The target is the bacterial addiction module toxin RelE.

Target sequence: MIWKIKFTQHAEKQFSKLDKNIQKKILAYLKEMASKSNPRSKGKALSHNMKGLWRFRFGDYRMVCQLIDKELIVLVLKVGHRKNIYH

Starting binder: DDEIDEILDDLIMLIEILLDEDFKNAEPSDKLFDIFYDLMKEFLKAAEKEGKEKAERSAKEFFKKFVKYYKKGDYKKMLKEVRKYGKKIKQ

In silico complex, binder last:
Amino acid sequence: MIWKIKFTQHAEKQFSKLDKNIQKKILAYLKEMASKSNPRSKGKALSHNMKGLWRFRFGDYRMVCQLIDKELIVLVLKVGHRKNIYH
Amino acid sequence: DDEIDEILDDLIMLIEILLDEDFKNAEPSDKLFDIFYDLMKEFLKAAEKEGKEKAERSAKEFFKKFVKYYKKGDYKKMLKEVRKYGKKIKQ
Repeated sequence: MIWKIKFTQHAEKQFSKLDKNIQKKILAYLKEMASKSNPRSKGKALSHNMKGLWRFRFGDYRMVCQLIDKELIVLVLKVGHRKNIYH
Repeated sequence: DDEIDEILDDLIMLIEILLDEDFKNAEPSDKLFDIFYDLMKEFLKAAEKEGKEKAERSAKEFFKKFVKYYKKGDYKKMLKEVRKYGKKIKQ
């Protein structure tokens, strides 16, 4: 099973502002996760159901995604950095 | 204290999703309050593990304000309170 990675308009805007090397590394992380038979294995469930939100980590970066099993889509909703939490 | 910081990070990201106009296109769970509530329970448990009376009292006061603003639908004030509390515990 291969999941497609999509971004909401807002998440794409956030992602495009990141350093280009970081963008490449995050995409590589997401693509590797999406190529696994269990893409949820490295994430934390933020909801009680299978259609809920999942949080993934890459260094100091956090990605909140919705996993849409019917369409095999990893929908990225938010990309954030820990340092910006307190600004 | 990484546990508390991770919970605060998750809360901030969820609140920011609620403030995002693209939110309705994401099909998130109708039970977002349950998600916030579960995260807040984790937060209180982490504060209790520290065993510091002052930290425990501060966490309970923060939780009270968080729930108050959630009930009012004031997500901007929820976010402000989470960020303010996060700055306090890092000092």

All the structures and binding effects here are model predictions, so experiments could tell a different story.

Trial 1 swaps binder aspartate 34 to serine in helix 2 and glycine 86 to tryptophan in helix 4, and this variant is predicted to bind worse. Asp34 has no consistent target contact, and Gly86 only grazes the target's Tyr86. After the swaps, the binder can't be placed reliably. Tryptophan may be too bulky for a glycine site, but either swap could be responsible. The starting design remains the running best.

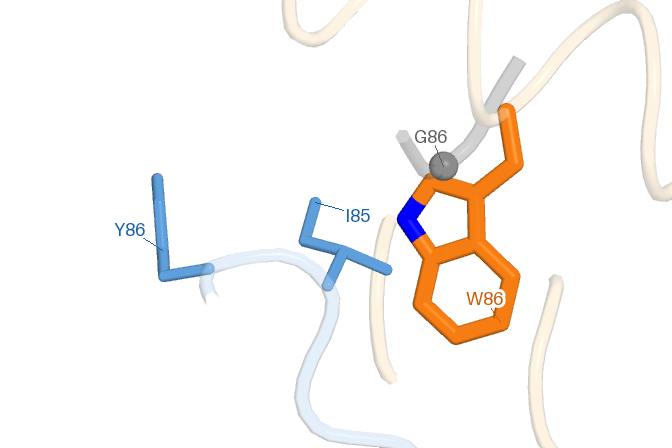
Glycine 86 to tryptophan near target Ile85 and Tyr86, with the old side chain in gray, the new one in orange and target residues in blue. These views use one predicted model apiece and draw its polar contacts as dashes; the text counts only contacts that most of the models share.

Trial 2 changes aspartate 10 to serine in helix 1, which lowers predicted affinity against the running best. Asp10 forms salt bridges with the target's Lys44 and Arg55 and rests against Leu46 and Arg55. With serine, the binding position becomes uncertain, probably because a neutral hydroxyl can't replace a carboxylate that serves two positive groups. Aspartate stays.

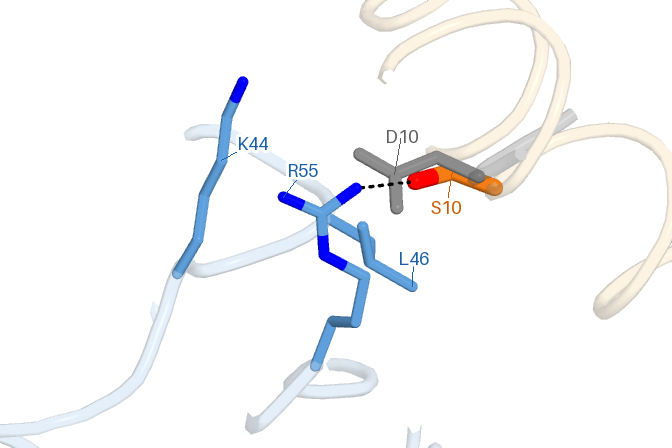
Aspartate 10 to serine, with target Lys44, Leu46 and Arg55.

In trial 3, lysine 87 to arginine in helix 4 is predicted to preserve affinity. Arginine leans on the target's Tyr86, which lysine only brushes, while binder Asp9 loses contact with target Ile85. It looks like an even trade, and the swap isn't kept.

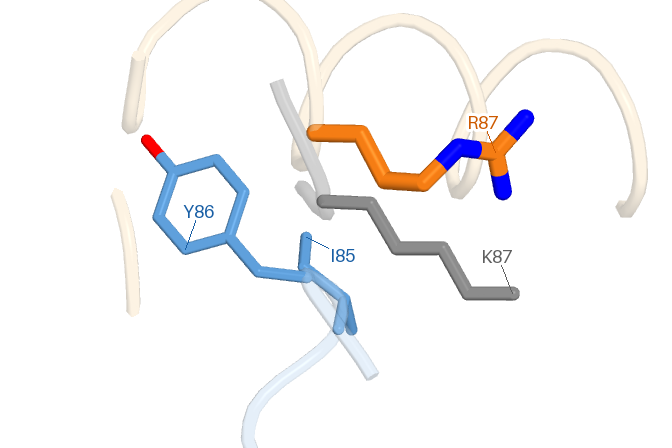
Lysine 87 to arginine, with target Ile85 and Tyr86.

So here's the deal with trial 4, aspartate 10 to tyrosine plus glutamate 16 to tyrosine: it's expected to bind far worse. These helix 1 acids pair with target bases, Asp10 with Lys44 and Arg55, and Glu16 with Lys78. The variant has no dependable docked arrangement. Losing both charges while adding two large rings is a likely cause, though the blame can't be divided. Both swaps are dropped.

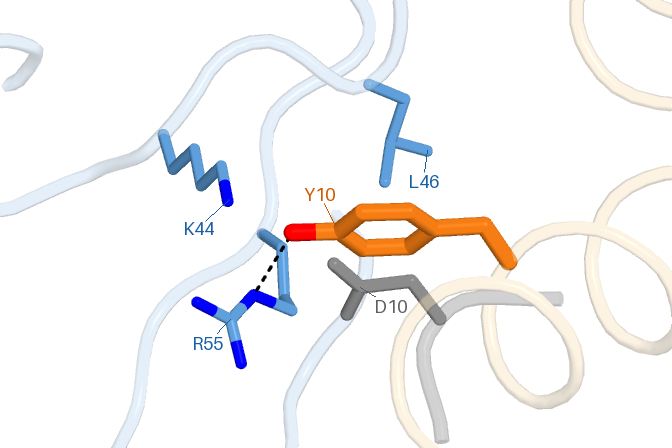
Aspartate 10 to tyrosine, with target Lys44, Leu46 and Arg55.

Looking at trial 5, leucine 8 to serine in helix 1, the computed binding verdict is neutral. Leucine only skims the target's Tyr86, and serine makes no lasting contact. The binder shifts, bringing its Leu32 against target Leu53, while its Leu14 leaves target Leu46 and its Lys90 leaves target Tyr86. Position 8 seems peripheral here, and the running best is unchanged.

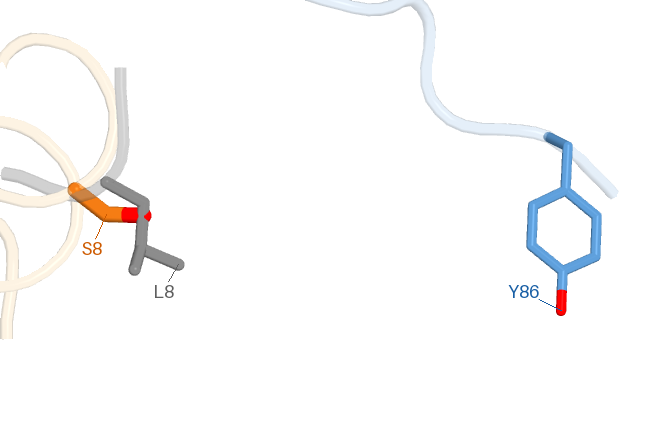
Leucine 8 to serine, with target Tyr86.

Trial 6 combines aspartate 9 to methionine with aspartate 20 to glutamate, both in helix 1, and this variant is predicted to bind far better. Met9 gives up a salt bridge to the target's Arg82 but lies against that residue and Ile85, a sensible setting for a flexible, nonpolar side chain. Glu20 keeps the contact with target His10 and, being one carbon longer, also reaches a salt bridge with Lys78.

Binder residues 5, 8 and 12 now settle against target Tyr86, although binder Asp22 loses a hydrogen bond to the backbone of target Gln9. Either swap could account for the gain, and both go into the new running best.

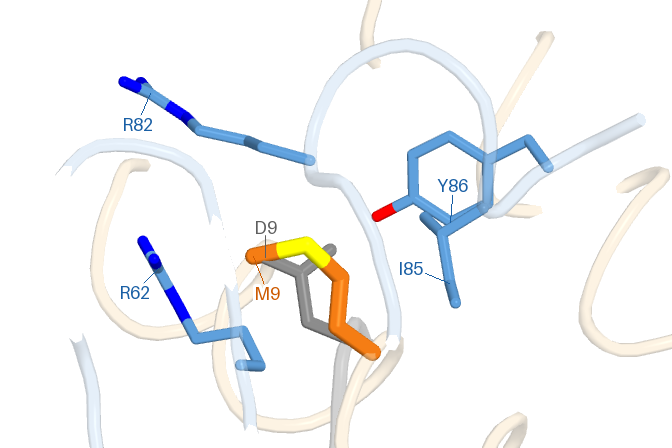
Aspartate 9 to methionine, with target Arg62, Arg82, Ile85 and Tyr86.

Trial 7, isoleucine 35 to serine in helix 2, raises predicted affinity over the running best. Isoleucine sits against the target's Leu46 and Ser47. Serine still touches Leu46 and adds a hydrogen bond to its backbone. A small polar group apparently suits this loop better than a branched hydrocarbon, which can't satisfy exposed backbone groups. Ser35 is carried forward.

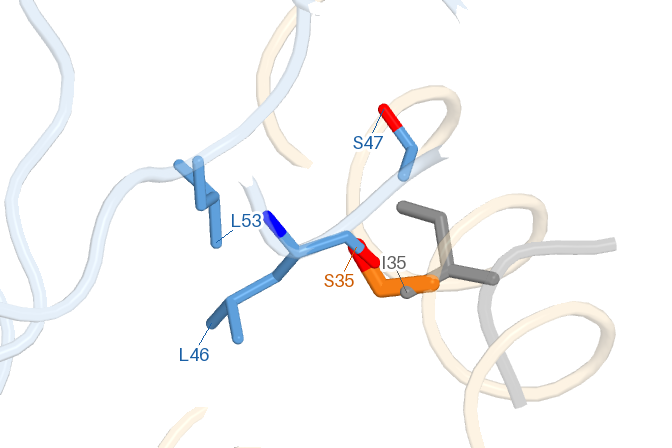
Isoleucine 35 to serine, with target Leu46, Ser47 and Leu53.

In trial 8, aspartate 5 to leucine in helix 1 is predicted to reduce affinity. Aspartate hydrogen bonds to the target's Tyr86, whereas leucine can do so only through its backbone. A few contacts appear elsewhere, but binder Glu6 loses its salt bridge to target Arg55, and binder Leu8 and Leu14 part from target Tyr86 and Leu46, respectively. A polar side chain may help seat this end of the helix, and Asp5 stays.

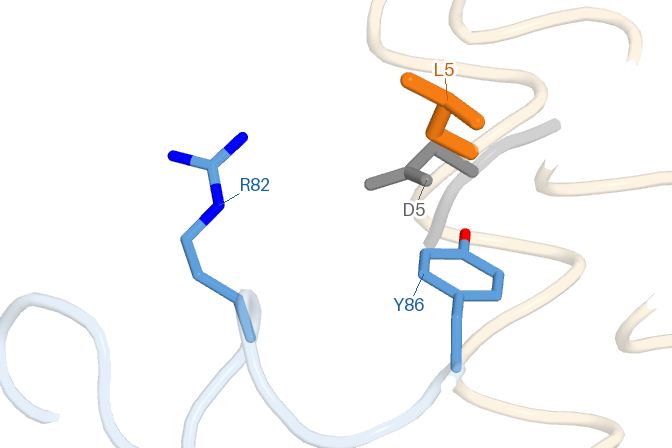
Aspartate 5 to leucine, with target Arg82 and Tyr86.

Here's the deal with trial 9, aspartate 30 to lysine in helix 2: it's expected to bind better. Neither residue holds a contact with the target, so direct interactions don't explain this. Nearby, binder Lys31 reaches target Gln66, and Ser35 moves its hydrogen bond from the backbone of target Leu46 to that of Leu53. Binder Asp5 and Arg83 lose contacts with target Tyr86. The charge reversal may subtly reposition helix 2, and Lys30 joins the running best.

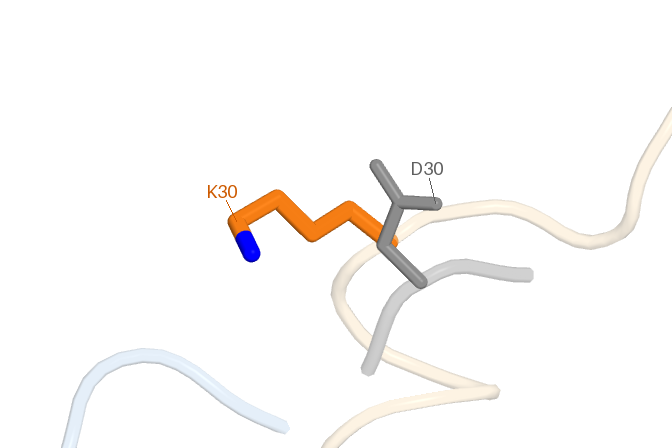
Aspartate 30 to lysine, with no target residue close enough to draw.

For trial 10, glutamate 42 to alanine in helix 2, the computed verdict is unfavorable. Glu42 forms a salt bridge with the target's Lys44, and alanine has neither the charge nor the reach to replace it. Binder Asp5 gains contacts with target Arg82 and Tyr86, but binder Lys31 and Ser35 lose some of theirs. Lys44 seems to benefit from a second acid alongside binder Asp10, so Glu42 stays.

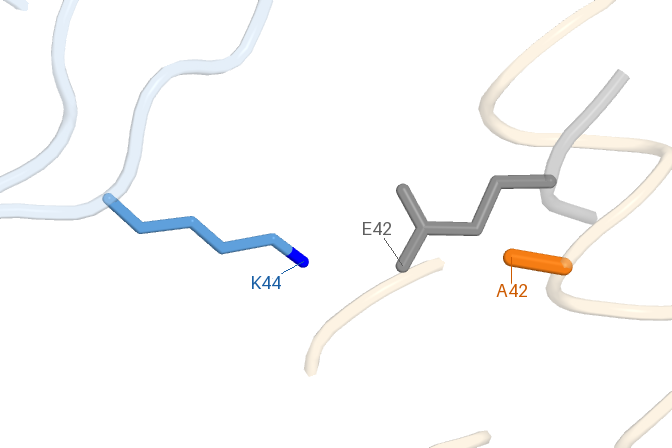
Glutamate 42 to alanine, with target Lys44.

Trial 11 pairs aspartate 1 to glutamate, at the binder's N-terminus, with leucine 14 to alanine in helix 1, and this variant is predicted to bind far worse. Asp1 hardly meets the target's Arg82, while Leu14 nestles against its Leu46. The variant can't be docked with any certainty. Shrinking Leu14 could leave a hydrophobic gap, making it the likelier culprit, but it isn't tested alone. Neither swap is kept.

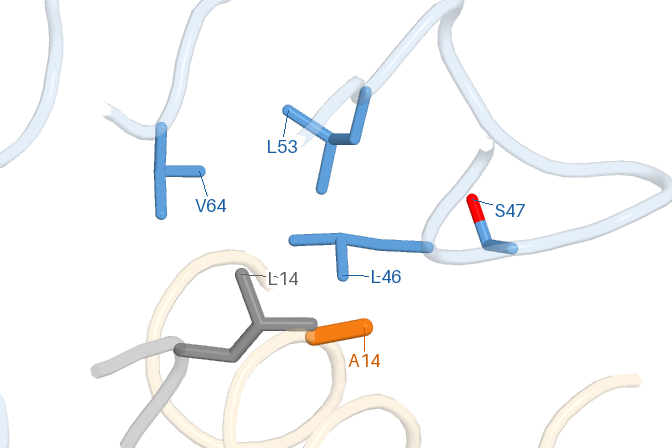
Leucine 14 to alanine, with target Leu46, Ser47, Leu53 and Val64.

Trial 12, isoleucine 7 to phenylalanine with glutamate 16 to histidine, both in helix 1, sharply lowers predicted affinity from the running best. Ile7 just brushes the target's Lys44, and Glu16 lies along Lys78 in a salt bridge. Again no trustworthy complex emerges. Histidine can't supply the negative charge, and phenylalanine may add crowding, so either could be at fault. Both are discarded.

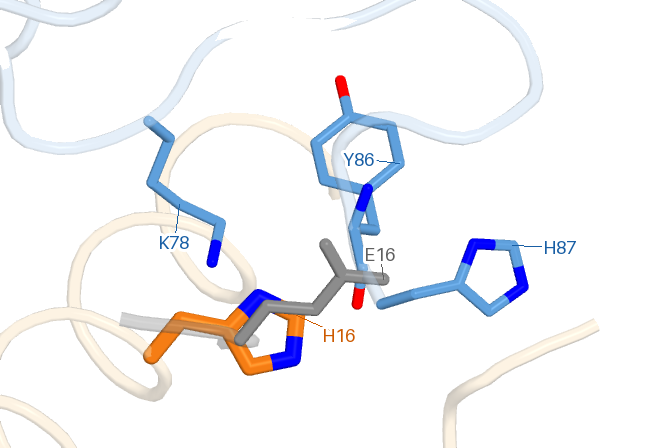
Glutamate 16 to histidine, with target Lys78, Tyr86 and His87.

In trial 13, aspartate 34 to threonine with serine 35 to methionine, in helix 2, is predicted to reduce affinity greatly. Asp34 makes only glancing contact with the target's Leu46, Ser47 and Asn49. Ser35 fits against Leu46 and Leu53 and hydrogen bonds to the Leu53 backbone. With both replaced, the binder's placement is unresolved. Methionine adds bulk and removes the hydroxyl, though losing Asp34 could matter too. The running best stands.

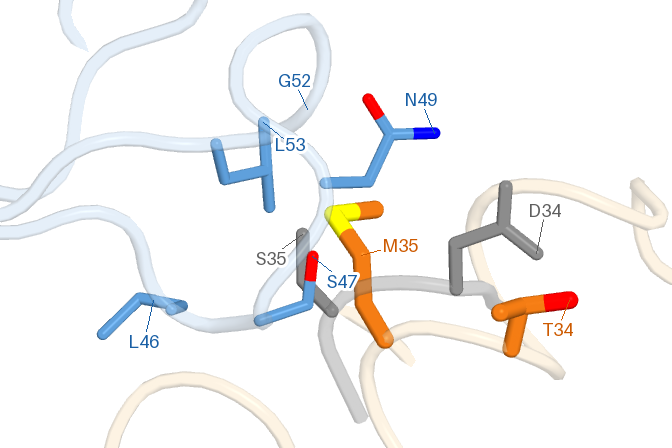
Serine 35 to methionine and aspartate 34 to threonine, with target Leu46, Ser47, Asn49, Gly52 and Leu53.

So here's the deal with trial 14, aspartate 38 to threonine in helix 2: it's expected to bind worse. Asp38 hydrogen bonds to both the backbone and side chain of the target's His48. Threonine touches Leu46, Ser47 and His48 but makes neither bond, and binder Leu14 loses target Leu46. The added surface contact apparently can't replace well-placed hydrogen bonds, so aspartate stays.

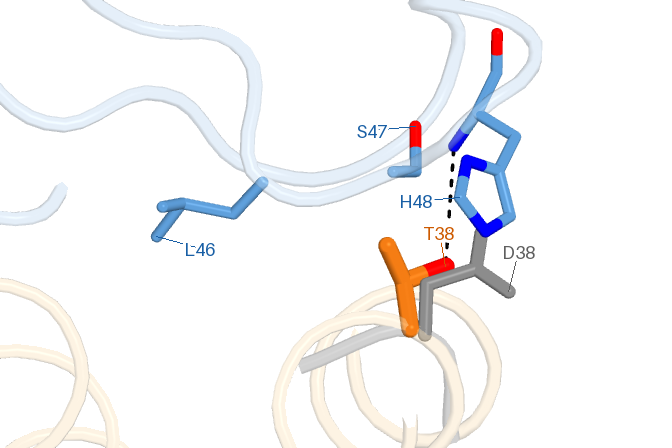
Aspartate 38 to threonine, with target Leu46, Ser47 and His48.

Looking at trial 15, isoleucine 12 to threonine in helix 1 plus proline 28 to leucine in helix 2, the computed verdict is favorable. Thr12 keeps isoleucine's contact with the target's Ile85 but gives up Tyr86, which now hydrogen bonds with binder Asp5 and the backbone of binder Met9. Leu28 reaches target Leu53, where proline had no regular partner. Binder Lys31 also meets Leu53, while Ser35 lets go of it.

The leucine pairing is a natural hydrophobic match, and the smaller threonine may give Tyr86 room, but their effects can't be separated. Both enter the running best.

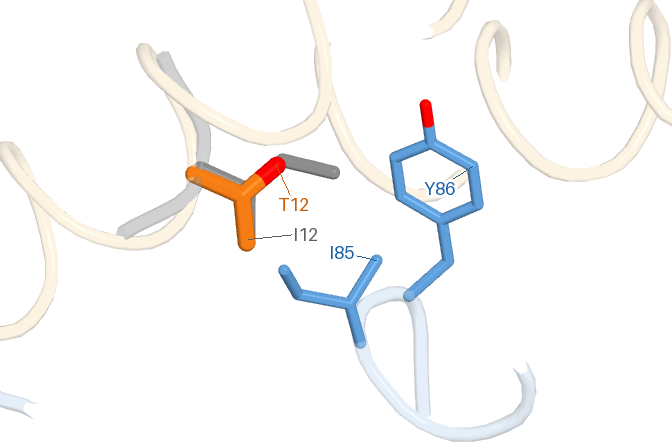
Isoleucine 12 to threonine, with target Ile85 and Tyr86.

Trial 16 changes serine 35 to histidine in helix 2, and this variant is predicted to bind far worse. Ser35 is back to hydrogen bonding with the target's Leu46 backbone. Histidine bonds to the Leu53 backbone instead and spreads across Leu46, Ser47, Gly52 and Leu53. However, binder Lys31 loses its hydrogen bond to the target's Lys51 backbone, and binder Met9 loses its bond to target Tyr86. Together with isoleucine and methionine, this suggests that larger residues disturb the fit here even when they touch more of the target. Serine stays.

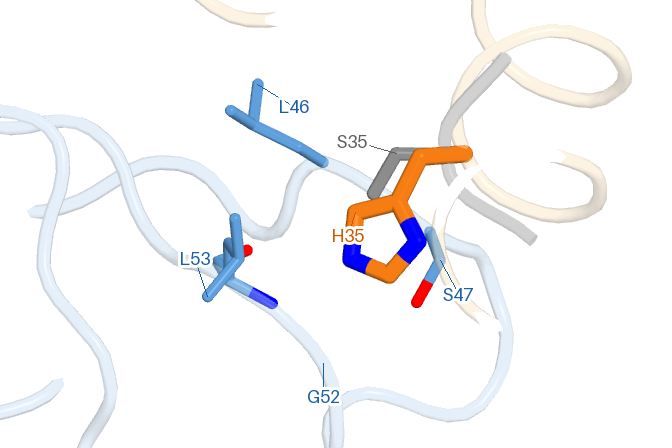
Serine 35 to histidine, with target Leu46, Ser47, Gly52 and Leu53.

Trial 17, aspartate 10 to proline in helix 1, lowers predicted affinity against the running best. The salt bridges to the target's Lys44 and Arg55 vanish, leaving only a faint touch on Leu46, and new contacts from binder Met9 and Met13 don't appear to compensate. Proline may also distort the helix, but the feature it shares with serine and tyrosine here is the missing negative charge. The swap is dropped.

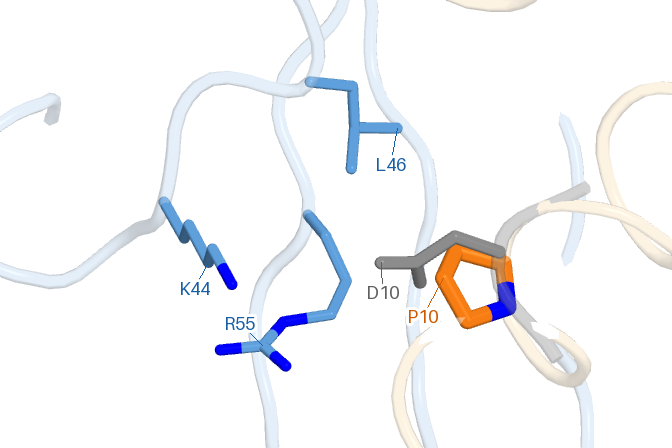
Aspartate 10 to proline, with target Lys44, Leu46 and Arg55.

In trial 18, glutamate 16 to aspartate in helix 1 with leucine 32 to glutamine in helix 2 is predicted to reduce affinity. Asp16 retains the salt bridge to the target's Lys78, but Gln32 scarcely reaches Leu53, which leucine sits against. Binder Leu28 and Lys31 lose Leu53 too, although Ser35 regains it. That points to a disrupted hydrophobic cluster, without clearing the shorter acid. Neither swap is kept.

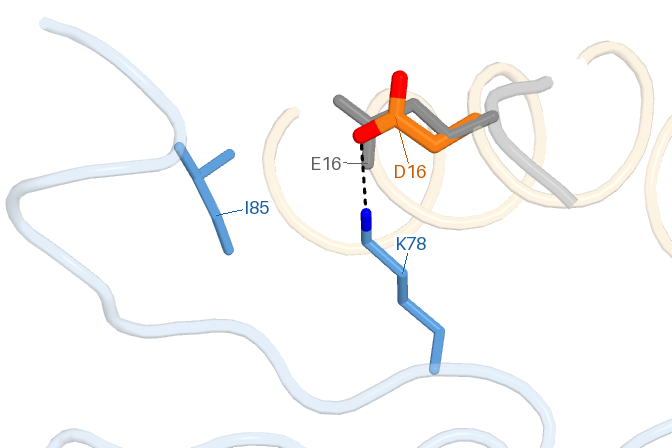
Glutamate 16 to aspartate, with target Lys78 and Ile85.

The overall best is the design from trial 15, which carries Met9, Thr12, Glu20, Leu28, Lys30 and Ser35. It has a confidently modelled interface and is predicted to bind far better than the start.

Final binder: DDEIDEILMDLTMLIEILLEEDFKNAELSKKLFDSFYDLMKEFLKAAEKEGKEKAERSAKEFFKKFVKYYKKGDYKKMLKEVRKYGKKIKQ

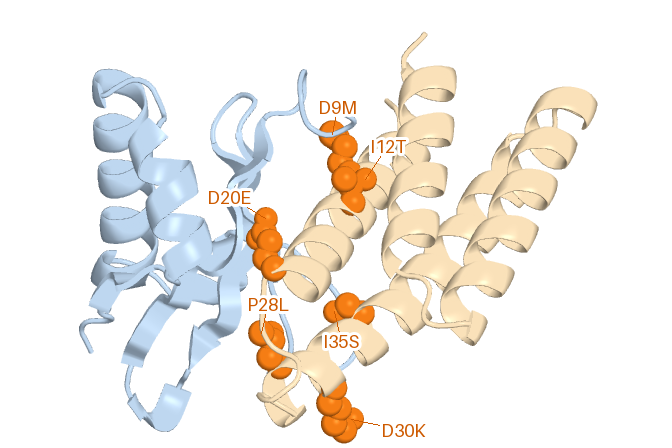
The whole final complex, with the target in pale blue, the binder in pale orange and side chains that differ from the start as orange spheres.

For RelE, the predictions favor acids facing the target's basic residues. Binder Asp10 pairs with Lys44 and Arg55, and Glu42 with Lys44, and single swaps support both. Binder Glu16 and Glu20 pair with Lys78, though they are only ever changed alongside other residues, and the untested Glu6 pairs with Arg55 and Arg62.

The favored design also covers the target's nonpolar patches with aliphatic side chains: Met9 against Ile85 and Tyr86, Leu14 against Leu46, and Leu28 and Leu32 against Leu53. That evidence comes from paired swaps, while binder Met13 and Ile17, around target Val64, are never varied. For hydrogen bonding, the predictions favor binder Asp5 at target Tyr86, Asp38 at His48 and a small serine at 35 beside the Leu46 backbone. Binder Lys30 helps for less clear reasons.

The changes they argue against are neutralizing binder positions 10 or 42, replacing the aspartates at 5 or 38 with side chains that lose their hydrogen bonds, putting bulk at 35 and, more tentatively, stripping the leucines from 14 or 32.